Interviewer: The target is dihydroorotate dehydrogenase from Geodermatophilaceae.

Target sequence: MSAPGEYEYAPLRIPAGTSRSAAAQLMSMQSDTGGWELARLQLHADGTRKVIMRRRMRLSYLPRPMV

Starting minibinder: SSIIIRYRDKDGKPVEVEATSKEEALRAAVEAVKEAKPGQSIRLRSDDPKLKRTMVSVVNAALFLGAHNPGWTYDVESYDKDGNFVIEIKVKPQ

The predicted pose of the binder on its target:
Amino acid sequence: MSAPGEYEYAPLRIPAGTSRSAAAQLMSMQSDTGGWELARLQLHADGTRKVIMRRRMRLSYLPRPMV
Amino acid sequence: SSIIIRYRDKDGKPVEVEATSKEEALRAAVEAVKEAKPGQSIRLRSDDPKLKRTMVSVVNAALFLGAHNPGWTYDVESYDKDGNFVIEIKVKPQ
């Protein structure tokens, strides 16, 4: 499918006690600001959530001049 | 335009929902995540490219609102097929 260089992956751990709605809101912020999408979610017995986020690496990601 | 959500209910029977709003899509996706068991998948698709970000947002929210089984893994893949953008959630035991 995709080669490793086509996606950037980032792990994230959401602590136990974080509400479902707070977790959803946090992930919405990551999607809105960085283009991150959820690749994997695992809920653990202690209430923590292990998350892997990913986003496509762009050919046009070279630094741009400040304006 | 619409998002088609396909999953299996608690009895293992296929369900297909046509959602014409983000709210309908989220409601259906949350139900799909709650119902899904290891070995099953949930599929969202749309032929409207303007809905791609909405679909990603719906999937992200639905997983956190609907997933409640410790040890299960929800793997998310997306791809284009037959003029549709598709997001597939695969449920695995771990």

Designer: All structures and binding effects here are computed predictions rather than laboratory measurements.

Interviewer: The first step changes the binder's R to Y at position 53, A to D at 61, and L to K at both 63 and 65. What happens?

Designer: Predicted affinity is much lower, and no reliable complex emerges. Binder L63 originally rests against target L38, and L65 against target R20. Lysines might spoil the first, hydrophobic contact and repel the arginine, though the four effects can't be separated.

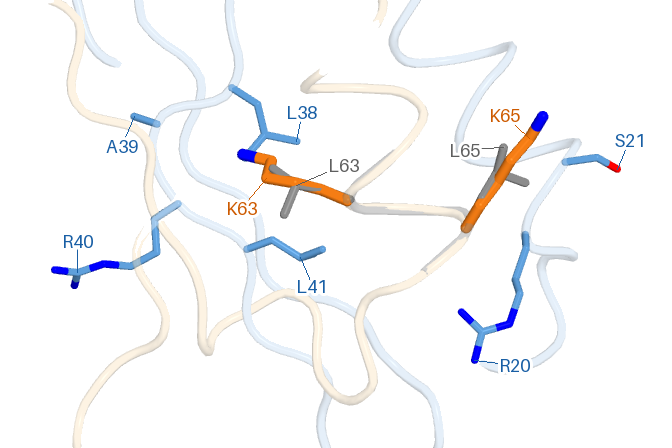
L to K at 63 and 65, overlaid on the earlier pose near target R20 and L38, with old side chains gray, new ones orange and target residues blue. Throughout, dashed lines are the polar contacts of just the one model drawn; the description keeps to bonds found in a majority of the models.

Interviewer: What about R to L at position 53, Y to R at 74, E to F at 77 and S to R at 78?

Designer: The modelled interaction gets far weaker, with no dependable placement. Binder Y74 normally pairs its backbone with target L41. Adding arginines to a strand that runs past target R40 and R54 may cause repulsion.

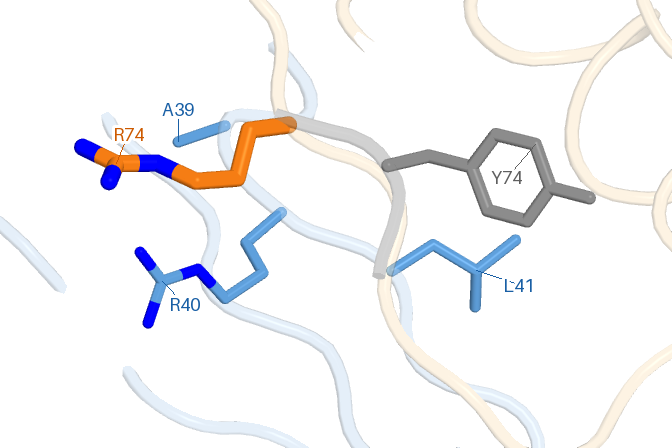
Y to R at 74, overlaid on the earlier pose beside target R40 and L41.

Interviewer: And Y to D at position 74 alone?

Designer: That is predicted to weaken binding greatly, leaving no credible pose. Aspartate could make the same backbone hydrogen bond to target L41, so the side chain seems to matter too, perhaps because tyrosine better supports the strand.

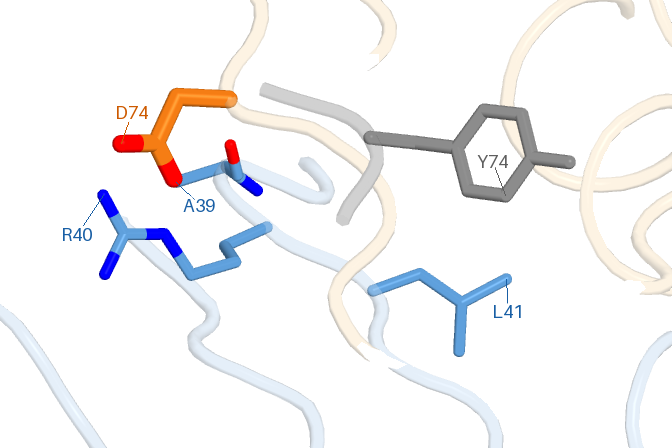
Y to D at 74, overlaid on the earlier pose beside target A39, R40 and L41.

Interviewer: Next come A to L at position 67, H to E at 68, P to I at 70 and D to W at 75.

Designer: The predicted effect is strongly negative, and the docking becomes uncertain. The binder's original loop meets target R20 through A67 and target A45 through P70, while binder D75 forms a salt bridge with target R40. Reshaping the loop or losing that charge could be responsible.

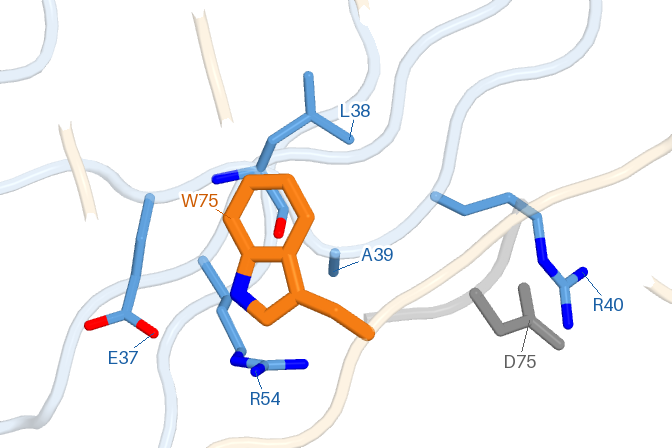
D to W at 75, overlaid on the earlier pose near target R40 and R54.

Interviewer: How about L to F at position 63, F to L at 64, N to L at 69 and P to E at 70?

Designer: Predicted affinity falls sharply, without a trustworthy complex. Binder F64 fills a largely hydrophobic pocket that includes target I14, A23, A24 and M27, and neighboring L63 touches target L38. Changing both shapes may spoil the fit.

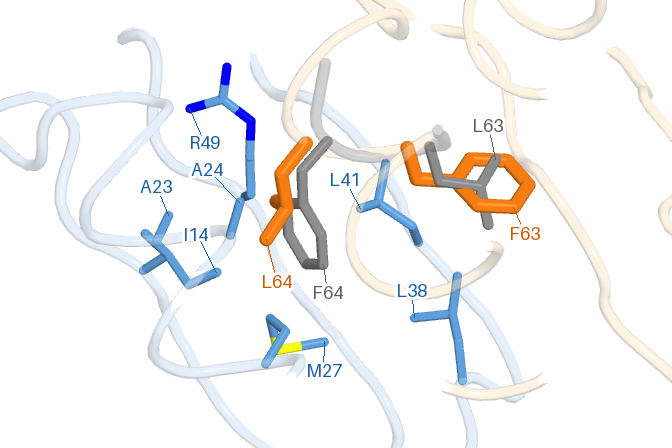
F to L at 64 and L to F at 63, with target I14, M27 and L38.

Interviewer: What follows from R to S at position 53, N to T at 69, V to D at 76 and E to D at 77?

Designer: They are predicted to impair binding severely, and no clear pose remains. Binder V76 lies against target L38 and A39, pairing backbones with the latter. Aspartate, charged and poor at forming strands, plausibly suits neither role.

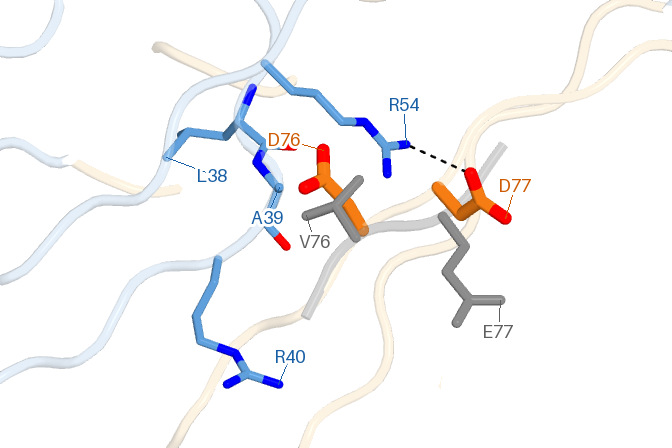
V to D at 76 and E to D at 77, with target L38, A39 and R54.

Interviewer: And N to S at position 60, F to E at 64, S to F at 78 and Q to Y at 94?

Designer: The modelled interaction gets weaker. Binder S60 lacks the asparagine's hydrogen bond to the backbone of target L38. Binder E64 gains a salt bridge with target R49 but loses I14, M27, L38 and V51, and binder V76 loses its hydrogen bond to target R54. New contacts, from binder F78 to target E37 and R54 and from binder Y94 to target Q42 and H44, apparently don't compensate.

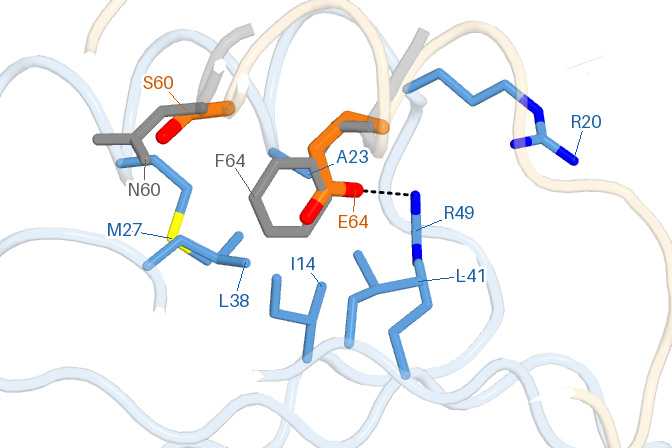
F to E at 64 and N to S at 60, with target M27, L38 and R49.

Interviewer: Then N to M at position 60, F to L at 64, Y to V at 74 and V to F at 76?

Designer: Predicted affinity is far lower, with the binder's placement unresolved. Methionine cannot reproduce binder N60's hydrogen bond to target L38, and the pocket residue and pairing strand change too. Hydrophobicity alone seems insufficient.

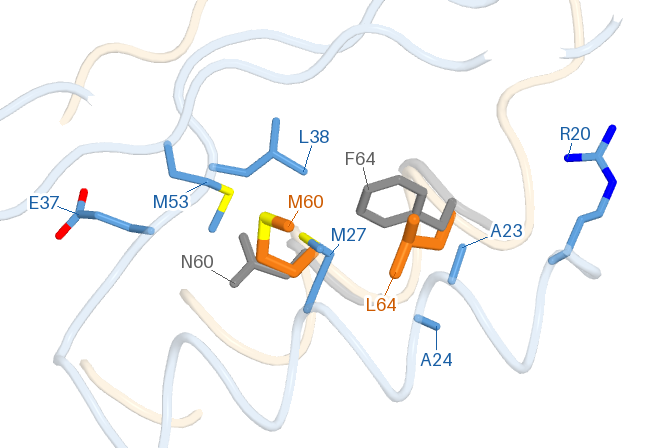
F to L at 64 and N to M at 60, overlaid on the earlier pose near target M27 and L38.

Interviewer: What of N to S at position 69, Y to F at 74, D to H at 75 and Q to D at 94?

Designer: The predicted effect is very negative, and no convincing complex forms. The binder gives up Y74's hydroxyl and the charge that pairs D75 with target R40. Either might matter, but this step isolates neither.

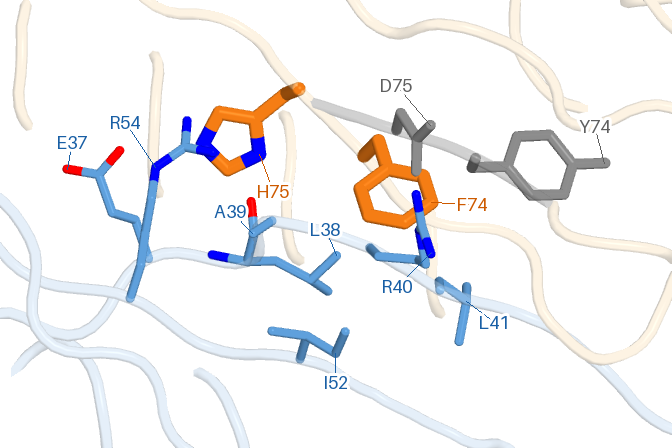
D to H at 75 and Y to F at 74, overlaid on the earlier pose near target R40 and L41.

Interviewer: Next are R to G at position 53, L to Y at 65, G to A at 71 and D to M at 75.

Designer: Together they are predicted to weaken binding greatly, with no reliable pose. Methionine cannot keep the salt bridge to target R40, and tyrosine adds bulk beside target R20. Binder G71 pairs backbones with target L43, possibly in a conformation that alanine disfavors.

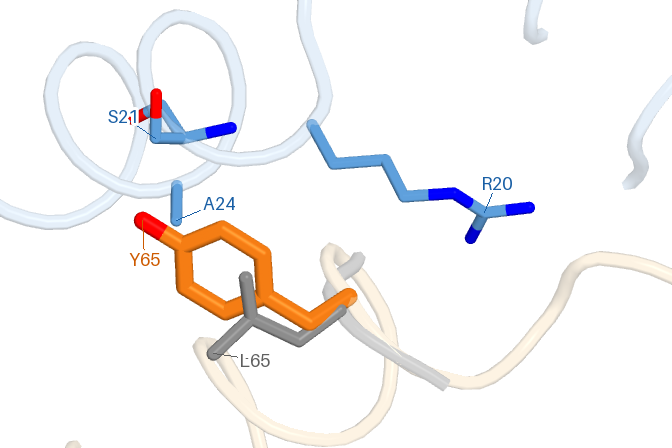
L to Y at 65, overlaid on the earlier pose near target R20, S21 and A24.

Interviewer: What does F to M at position 64 do?

Designer: Predicted affinity is much higher, and this becomes the working design. Binder M64 keeps contact with target I14, A23, A24, M27 and L41, plus the backbone hydrogen bond to R20, while letting go of L38, R49 and V51. Binder L63 now reaches target L41. Flexible methionine may fit the pocket more comfortably than a rigid ring, despite touching less of it.

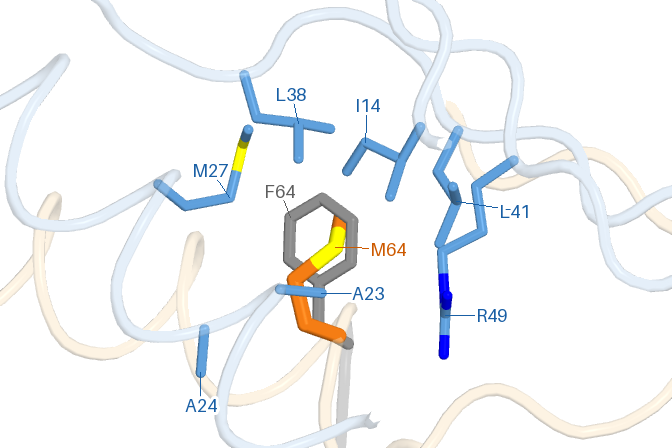
F to M at 64, among target I14, A23, A24, M27 and L41.

Interviewer: On that background, what about A to G at position 32, N to D at 69, P to E at 70 and T to V at 73?

Designer: The modelled interaction gets stronger, and all four mutations carry forward. Binder N69 only grazed target L43, whereas D69 settles against L43 and A45 and pairs backbones with A45. Binder E70 loses proline's contact with that alanine. Binder V73 trades a hydrogen bond with target Q42 for packing, while binder G71 gains a backbone hydrogen bond to Q42.

Meanwhile, binder L63 and M64 lose target L41, binder K92 approaches the like-charged target R40, and binder G32 makes no steady contact. This step alone can't apportion the credit.

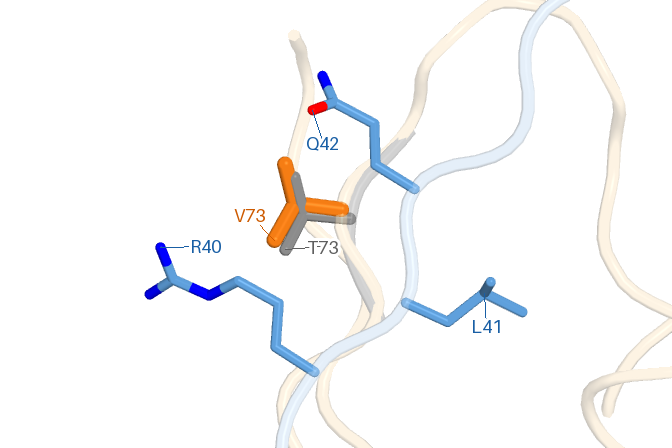
T to V at 73, with target R40, L41 and Q42.

Interviewer: And M to I at position 64, H to S at 68, G to T at 71 and Y to Q at 74?

Designer: Predicted affinity drops steeply, and the pose becomes uncertain. Branched isoleucine may fit the pocket poorly, while replacing binder G71 and Y74 could disturb backbone pairing with target L43 and L41.

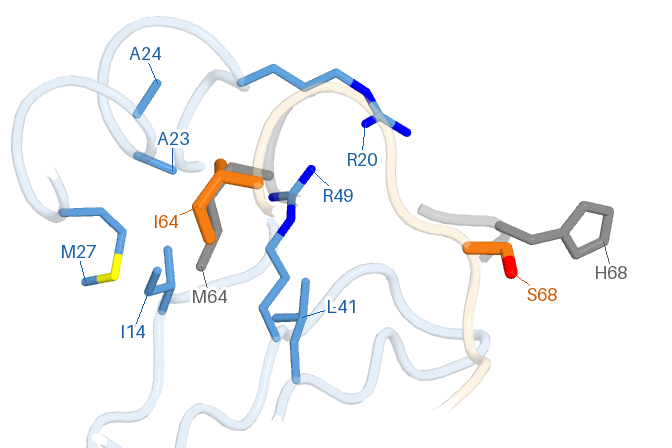
M to I at 64 and H to S at 68, with target I14, R20 and M27.

Interviewer: How about N to M at position 60, L to Y at 63, H to F at 68 and D to Y at 75?

Designer: They are predicted to impair binding heavily, leaving no dependable complex. The new side chains cannot preserve the hydrogen bond to target L38 or the salt bridge to target R40, and the larger rings may crowd the interface.

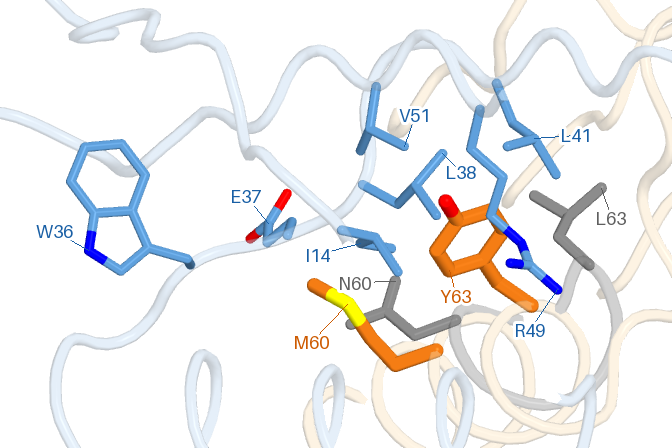
N to M at 60 and L to Y at 63, overlaid on the earlier pose near target L38 and L41.

Interviewer: What about V to W at position 76?

Designer: The modelled interaction gets much weaker. Binder W76 keeps valine's contacts with target L38, A39 and R54 and adds E37, so the contacts don't explain the loss.

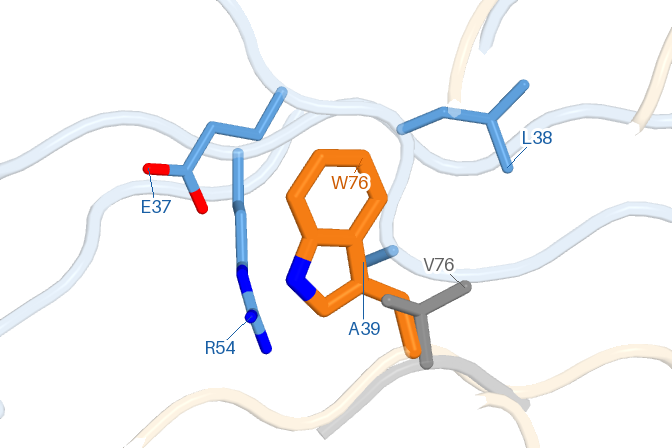
V to W at 76, with target E37, L38, A39 and R54.

Interviewer: And D to E at position 75?

Designer: Predicted affinity is essentially unchanged, so the working design keeps D75. Binder E75 only brushes target A39 and R40, losing the salt bridge, but binder K92 also no longer sits near that arginine. These effects may cancel, or the bridge may contribute little.

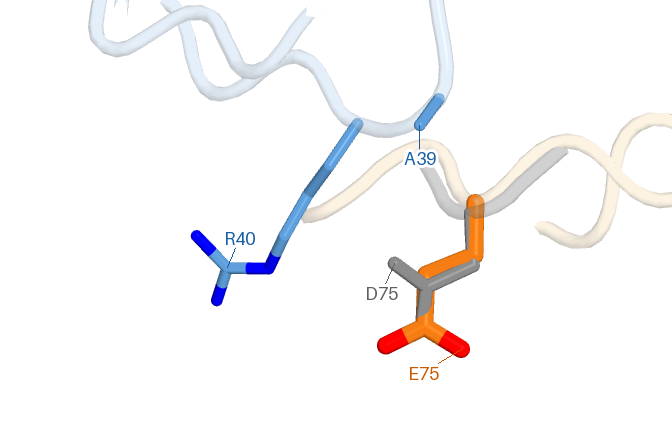
D to E at 75, with target A39 and R40.

Interviewer: What happens with D to N at position 69?

Designer: This reversal is predicted to weaken binding, so D69 stays. Binder N69 loses target A45 and only skims L43, and binder G71 loses its bond to target Q42. Binder L63 and M64 regain target L41, and binder E70 reaches target A45, apparently without making up the difference. That suggests D69 contributes to the earlier gain, perhaps by shaping the loop.

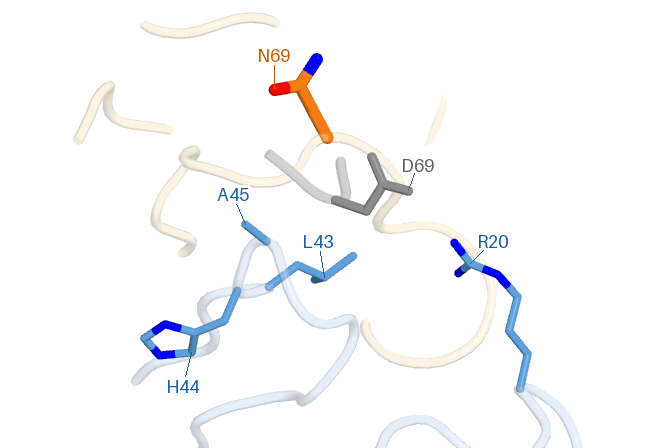
D to N at 69, with target L43, H44 and A45.

Interviewer: Which design is best overall?

Designer: The one with G32, M64, D69, E70 and V73. Its predicted affinity is far higher than the starting design's, and its interface is modelled with confidence.

Final sequence: SSIIIRYRDKDGKPVEVEATSKEEALRAAVEGVKEAKPGQSIRLRSDDPKLKRTMVSVVNAALMLGAHDEGWVYDVESYDKDGNFVIEIKVKPQ

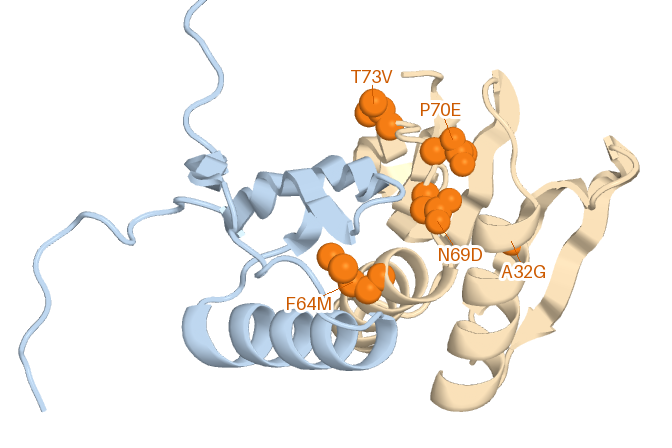
The final complex, with the target pale blue, the binder pale orange and side chains that differ from the start as orange spheres.

Interviewer: So what does this target want from a binder?

Designer: The predictions favor a helix covering the target's hydrophobic pocket, with a loop and strand pairing backbones along target A39 to A45. On the binder's helix, they favor flexible, nonpolar methionine at 64, alongside the retained N60 and L63, which offer target L38 a hydrogen bond and packing. In the binder's loop they favor aspartate at 69 over asparagine, with glycine retained at 71. On its strand they favor tyrosine at 74 and compact valine at 76, while either acidic residue serves at 75.

The clearest things to avoid are aspartate at 74 and tryptophan at 76, each predicted to weaken binding greatly on its own. Charges at binder positions 63 to 65 and nonacidic residues at 75 also look unfavorable, though that evidence comes only from combined mutations.